# Fitting a nanobody to a bacterial NIPSNAP domain-containing protein

The surface this nanobody covers on its target, a bacterial NIPSNAP domain-containing protein, spans helices and neighboring strands. Every complex here is a computer model, and every binding outcome is predicted rather than measured.

Target: MVVERLVFQVKYGKDLVSVAKKGEKIFTKHGYRPGRVLTDLTGDMFTVVWENEWENLAEFEKMRQRMFDIPEFHSWFAEMEAVTEHGHRELWNVE

Starting nanobody: EVQLVESGGGLVQPGGSLRLSCAASGRTFIIDRAGWYRQAPGKGRELVAGIHFISGRTGYADSVKGRFTISRDNAKNTLYLQMNSLRPEDTAVYYCAFKKNWFGPFREERVDYWGQGTLVTVSS

This is the structural model for those sequences.
């Protein structure tokens, strides 16, 4: 089990949560499990964390390759860029 | 890790063209952004062109806009820089660079992987 954690700082006045939820619908349409979207309760304001679970790294890698080939992901990625000040990906093993 | 190997540099006349390649291997699935940097003798390293892997969005330094084109072959994990209408001031060592950041502005501050560089000389 691999956890993907995407950590975003939201551009002032933008709604990243709504865009992330659009992304979950695209992933679900293509057979992937929905993740969960978290916002800051404490810590840095305007923080959105989006966590996804993958059976293994190979399944994560396959999803990444498919994103290159599916136009819905291209448009959605552009929407994500428009609301994101900064973001990064973490990958974690589940022991 | 990710390993980067540049090729395609060389000597070319002003007005000529070159195509640089950067072959990537290893854990490339963690890379979201890539770019080409250059360093002329006695100068700092500067961003020339960048690309977001998923969206395909590109950006260019003003000095090369309209003459240089960055692209990626997703299947081959290869980054390209097509350089047309080359000028003597384009003479530099060119480096490909890969970044792990998923989203955000094109910034030069956090390159996670560098290639070794390939020399481009534009001279009569």
């Amino acid at each position: 089990m691999v956890v993907e954690r995407l950590v975003f700082q939201v551009k002032y006045g933008k709604d990243l949560v709504s865009v992330a939820k659009k992304g979950e619908k695209i992933f679900t349409k293509h057979g992937y499990r929905p993740g969960r979207v978290l916002t800051d309760l404490t810590g840095d304001m305007f923080t959105v964390v989006w966590e996804n679970e993958w059976e293994n790294l190979a399944e994560f890698e396959k999803m990444r390759q498919r994103m290159f080939d599916i136009p819905e992901f291209h448009s959605w990625f552009a929407e994500m860029e428009a609301v994101t000040e900064h973001g990064h990906r973490e990958l974690w093993n589940v022991e | 890790e990710v390993q980067l190997v540049e090729s395609g540099g060389g000597l070319v006349q002003p007005g000529g063209s070159l195509r640089l390649s950067c072959a990537a291997s290893g854990r490339t699935f963690i890379i979201d952004r890539a770019g080409w940097y250059r360093q002329a003798p006695g100068k700092g390293r500067e961003l020339v062109a960048g690309i977001h892997f998923i969206s395909g969005r590109t950006g260019y330094a003003d000095s090369v806009k309209g003459r240089f084109t960055i692209s990626r072959d997703n299947a081959k994990n290869t980054l390209y820089l097509q350089m047309n209408s080359l000028r003597p001031e384009d003479t530099a060592v060119y480096y490909c660079a890969f970044k792990k950041n998923w989203f955000g502005p094109f910034r030069e501050e956090r390159v996670d992987y560098w290639g070794q560089g390939t020399l481009v000389t534009v001279s009569s």

Numbering runs sequentially along each chain, with no antibody scheme. All substitutions are in the nanobody, whose binding loops are CDR1, CDR2 and CDR3. Each variant is built on the current lead and compared with it. At first that is the starting design, which has no reliable pose on the target.

## F29H and I30V

Is predicted binding weaker or stronger with F29H and I30V? Weaker. CDR1 gets a more polar ring and a shorter hydrophobic neighbor. Neither design docks convincingly, so contacts cannot explain the drop.

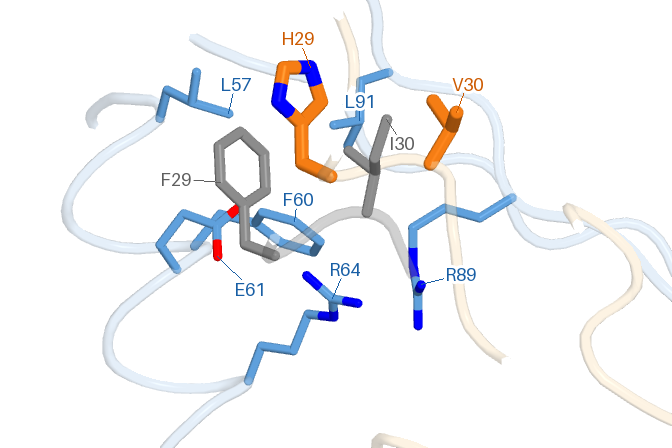
F29H and I30V with target F60, E61 and R64, showing old side chains in gray, new ones in orange and target residues in blue. The close-ups each come from a single predicted structure, whose polar contacts are dashed; some don't hold up in repeat predictions, and the text doesn't count them.

## H52V and F103N

Do H52V and F103N help the binder attach? No, it is predicted to attach less well. CDR2 trades a hydrogen-bonding ring for valine, and CDR3 trades a hydrophobic ring for a small amide. The pose stays uncertain.

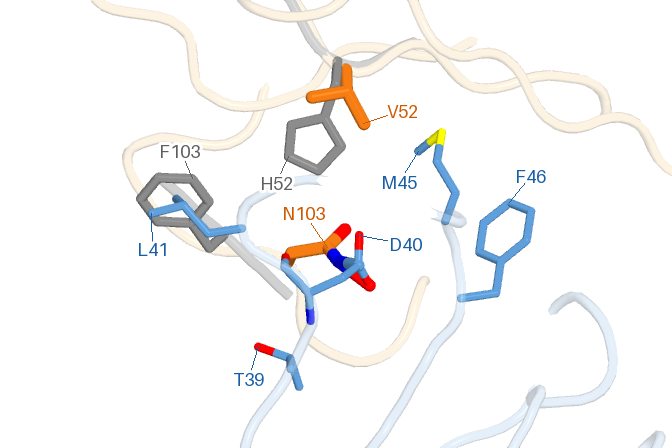
F103N and H52V with target L41, M45 and F46, the old binder overlaid on the new pose.

## S55Y and P105K

Is the S55Y and P105K variant worse than the current lead? Yes, its computed binding is worse. Tyrosine adds bulk to CDR2, while lysine brings charge and backbone freedom to CDR3. What either touches is unclear.

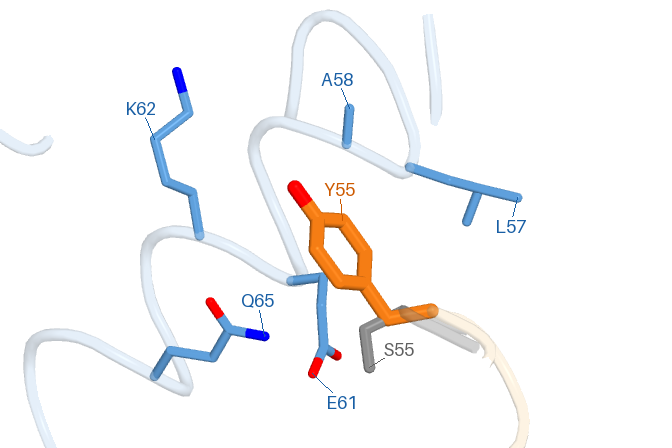
S55Y with target E61, K62 and Q65, the old binder overlaid on the new pose.

## I54L and N101T

Weaker or stronger with I54L and N101T? Weaker, by prediction. Both substitutions are conservative, moving a side-chain branch in CDR2 and replacing an amide with a hydroxyl in CDR3. No dependable interface emerges.

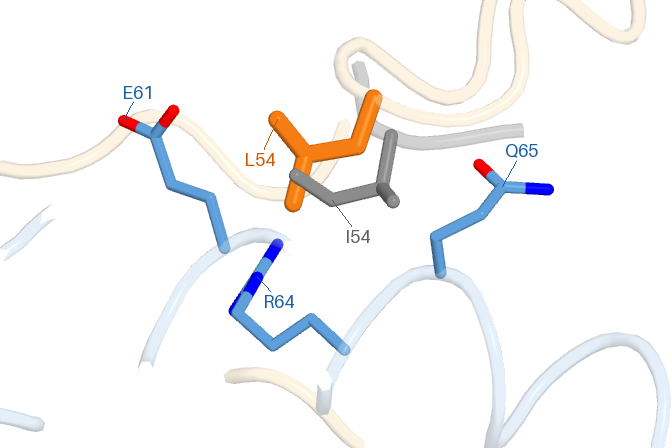
I54L with target E61, R64 and Q65, the old binder overlaid on the new pose.

## I31V and R57Y

Does the binder hold on better after I31V and R57Y? No, its modeled grip loosens. CDR1 loses one carbon, and CDR2 exchanges a positive charge for an aromatic ring. With the placement unresolved, so is the cause.

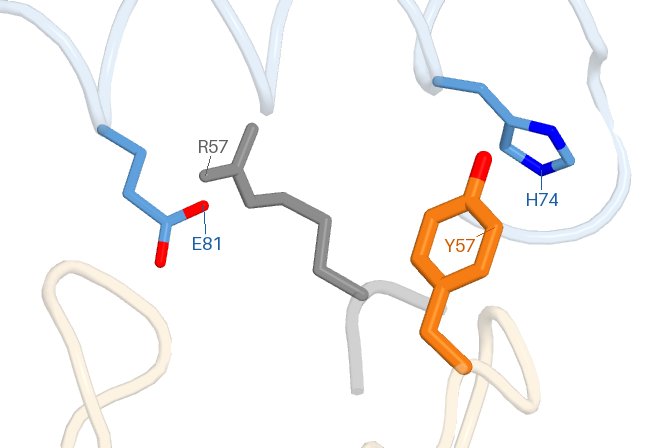
R57Y with target H74 and E81.

## D32Y and W102D

Do D32Y and W102D make binding worse? Yes, that is the prediction. CDR1 swaps an acid for an aromatic residue and CDR3 does the reverse, without settling the binder into place.

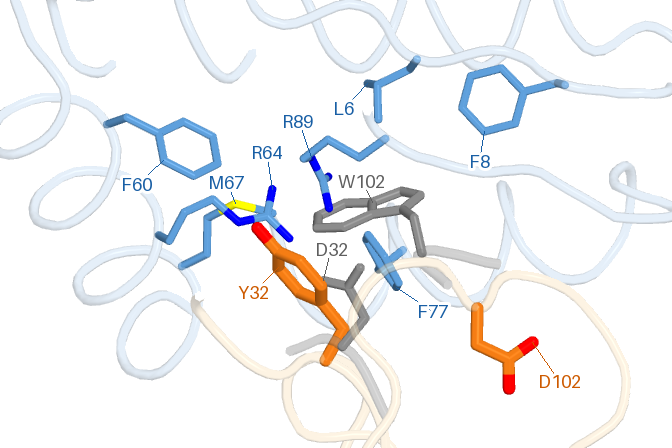
W102D and D32Y with target F8, R64, F77 and R89.

## S55G and R57N

Do S55G and R57N weaken or strengthen predicted binding? They weaken it. CDR2 sheds a hydroxyl and a charge, and glycine may loosen the loop, though no trustworthy contacts support an explanation.

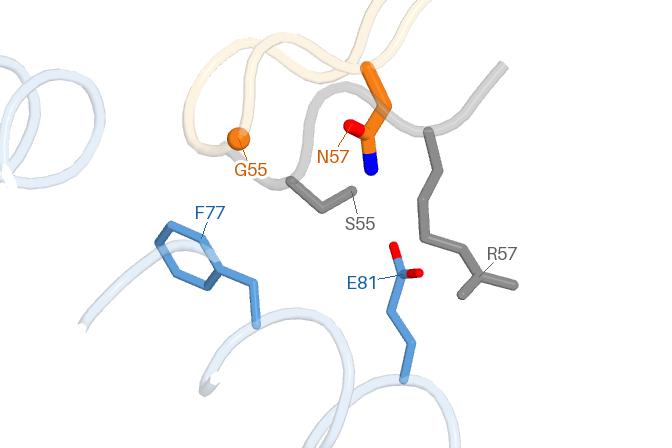
S55G and R57N with target F77 and E81.

## I30Q and R107L

Is attachment better after I30Q and R107L? No, it is expected to be poorer. CDR1 becomes more polar and CDR3 more hydrophobic, while the binder's orientation remains in doubt.

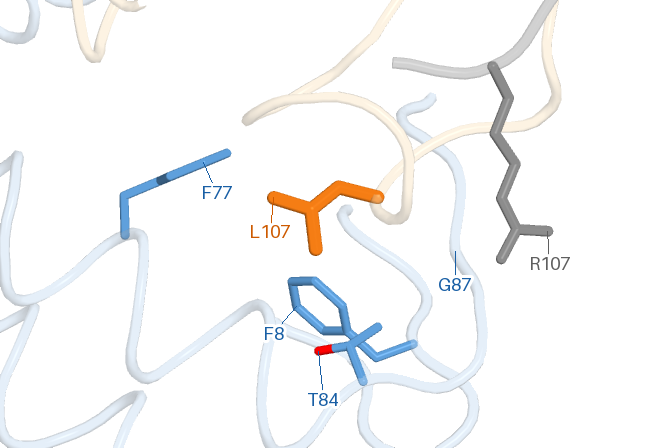
R107L with target F8, F77 and T84, the old binder overlaid on the new pose.

## F103W and R107F

Does the F103W and R107F variant trail the current lead? Yes, its modeled binding is worse. CDR3 gains aromatic surface and loses a charge, but finds no definite place to sit.

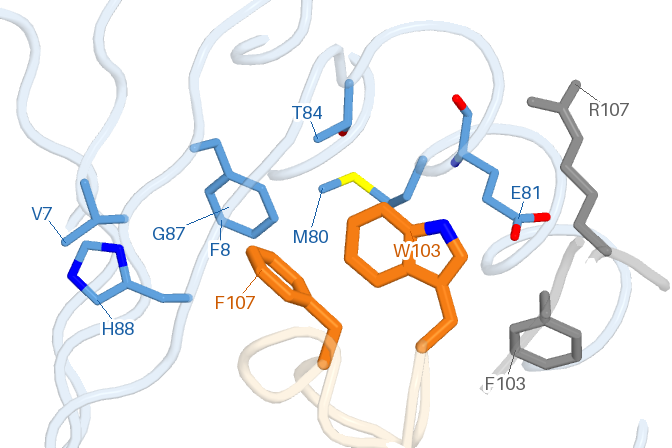
F103W and R107F with target F8, M80 and H88, the old binder overlaid on the new pose.

## F53K and R57E

Weaker or stronger with F53K and R57E? Predicted binding is weaker. In CDR2, a hydrophobic ring becomes a charged chain and a positive residue turns negative. The geometry is too uncertain to say which matters.

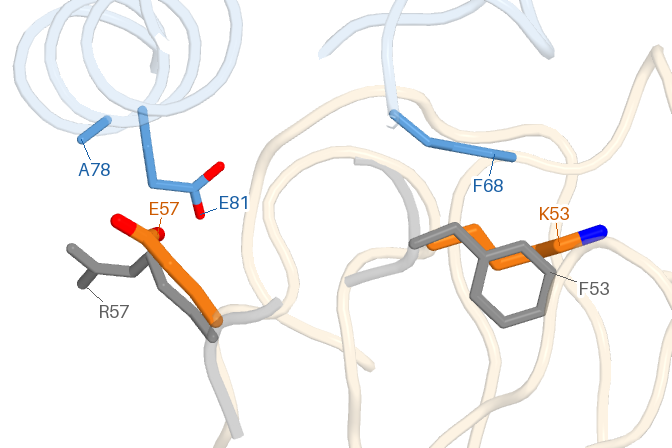
F53K and R57E with target F68, A78 and E81.

## R57M and P105N

Do R57M and P105N improve attachment? No, computed binding declines. Methionine removes a CDR2 charge, and asparagine lifts proline's constraint on CDR3. Their target partners cannot be assigned.

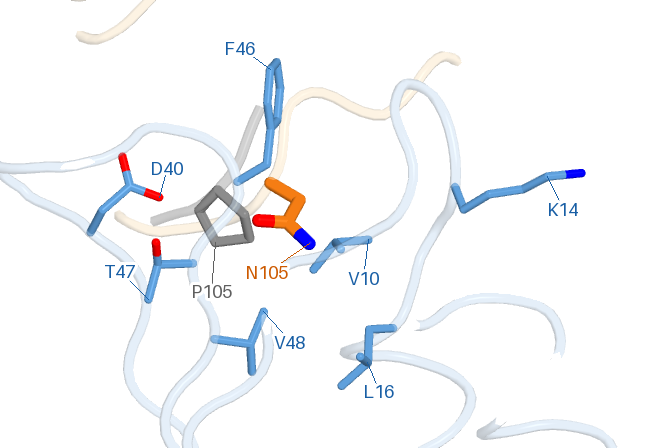
P105N with target K14, D40 and F46, the old binder overlaid on the new pose.

## F29R and R33Q

Is the F29R and R33Q variant worse than the current lead? No, it is predicted to bind far better, and both CDR1 substitutions carry forward.

Where the earlier contacts are unreadable, there is now a defined pose. Binder R29 rests against target Q65 and shares a backbone-mediated hydrogen bond with target R64, both on a helix. Binder Q33 makes no consistent contact.

Arginine may suit this polar stretch better than phenylalanine does, or removing R33 may help the loops settle. Because the substitutions arrive together, neither can claim the gain.

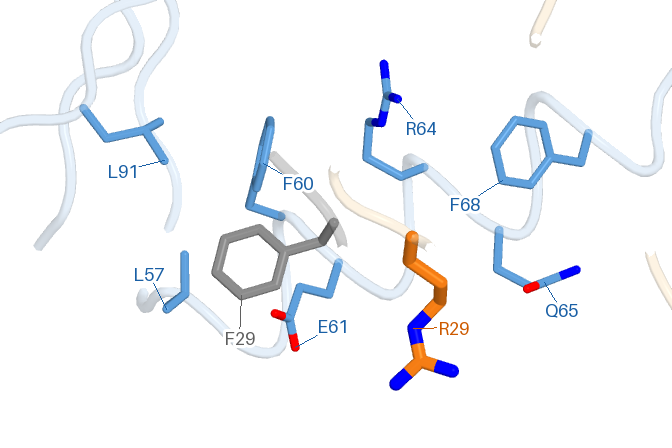
F29R with target E61, R64, Q65 and F68.

## I54L and F103W

Weaker or stronger with I54L and F103W? Far weaker in the prediction, so neither is kept.

In CDR2, I54 nestles against target M67, F68, H74 and F77, whereas leucine reaches only F68 and F77. In CDR3, F103 touches target L6, F8, F77, G87, H88 and R89. Tryptophan preserves the backbone hydrogen bond to G87 but loses F8 and F77, and binder W102 loses its contact with G87.

Both replacements are hydrophobic, which suggests that this patch is selective about shape.

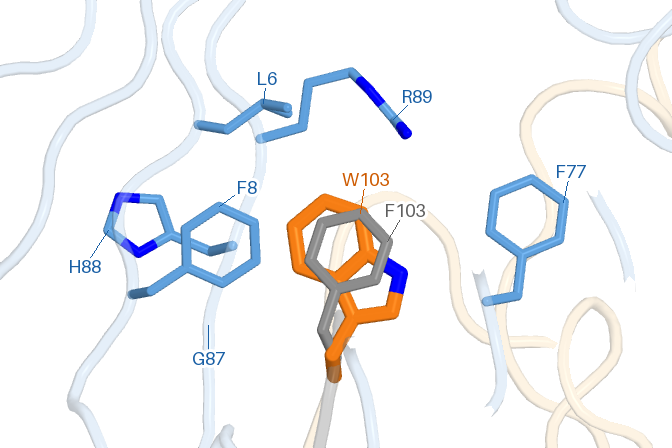
F103W with target L6, F8, F77 and G87.

## K99L and E109D

Does the binder attach better after K99L and E109D? Yes, predicted binding improves, and this variant becomes the current lead.

Leucine removes a positive charge from CDR3, and aspartate shortens an acidic side chain. Neither position touches the target steadily, before or after. Elsewhere, binder I30 gains contact with target E61, while binder I54 and S55 lose target H74 and F77, respectively. An indirect effect on loop shape is plausible, but these contacts do not explain the gain.

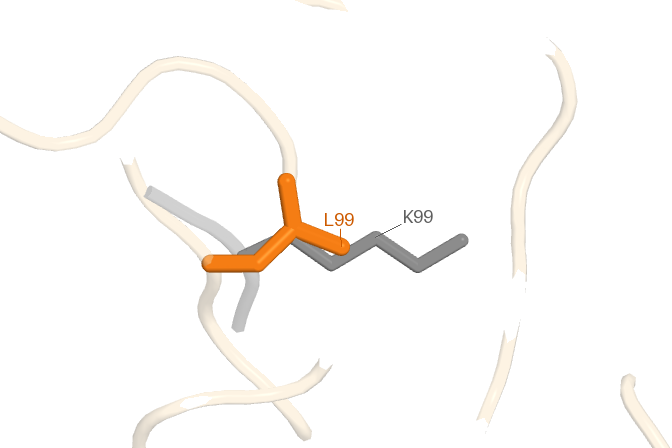
K99L, with no target residue close enough to draw.

## R57Y and F103P

Is binding worse with R57Y and F103P? Yes, it is predicted to be far worse, and the current lead stands.

Beforehand, R57 in CDR2 forms a salt bridge with target E81, while F103 in CDR3 links the target's strands to helical F77. Afterward, the binder cannot be placed reliably. Tyrosine lacks the charge for that bridge, and proline has neither an aromatic ring nor a backbone NH, which could disrupt pairing with target G87. Either substitution might be responsible.

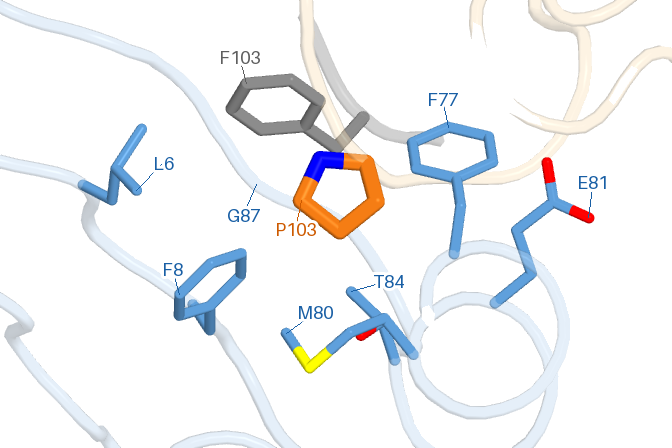
F103P with target L6, F8, F77 and G87.

## F53Y and S55E

Do F53Y and S55E weaken or strengthen modeled binding? They weaken it greatly, and both CDR2 substitutions are dropped.

Binder F53 lies against target F68, which tyrosine only grazes. Binder S55 touches target A78 and hydrogen-bonds to E81. Glutamate instead meets F77 and puts its negative charge near E81, probably replacing attraction with repulsion. CDR1 suffers too: R27 and I30 lose packing against target E61, and R29 loses a hydrogen bond to target Q65.

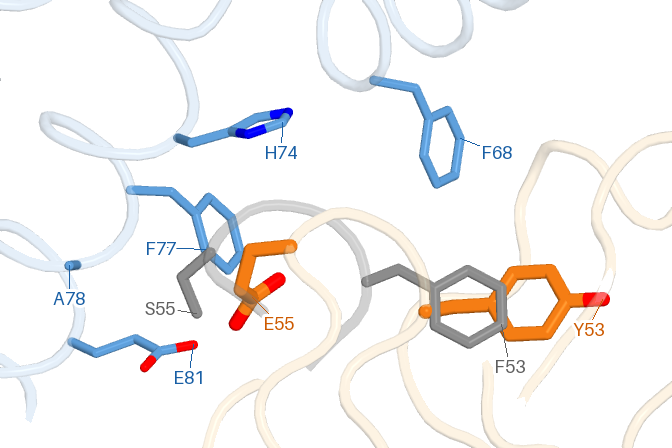
S55E and F53Y with target F68, F77, A78 and E81.

## The design with F29R, R33Q, K99L and E109D

The best design overall carries these four substitutions. It has a confidently modeled interface and is predicted to bind far better than the start.

Final nanobody: EVQLVESGGGLVQPGGSLRLSCAASGRTRIIDQAGWYRQAPGKGRELVAGIHFISGRTGYADSVKGRFTISRDNAKNTLYLQMNSLRPEDTAVYYCAFLKNWFGPFREDRVDYWGQGTLVTVSS

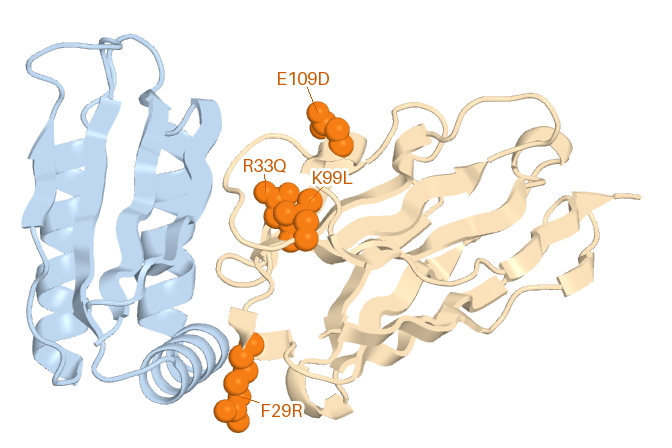
The final complex, with the target pale blue, the binder pale orange and side chains that differ from the start as orange spheres.

## What this target wants

The predictions favor a closely fitted hydrophobic center. Binder F103 sets its ring against target L6, F8 and F77, while binder F53 and I54 together cover M67, F68 and F77. CDR3 also follows a target strand: N101 and F103 pair backbones with target R89 and G87, and W102 lies against H86 and G87.

Around that center, the models favor complementary charges and hydrogen bonds. In CDR1, R27 pairs with target E61, R29 bonds to Q65, and acidic D32 bridges R64 and R89. In CDR2, polar H52 and S55 and positive R57 all engage target E81. Framework N74 adds a hydrogen bond to target D69.

Since every variant changes two residues, single-position rules remain inferences. The predictions favor keeping Q33, L99 and D109, although none steadily touches the target. They argue against reshaping I54 and F103, adding a hydroxyl to F53, putting proline in the strand pairing, or facing target E81 with an extra acid or without its arginine partner.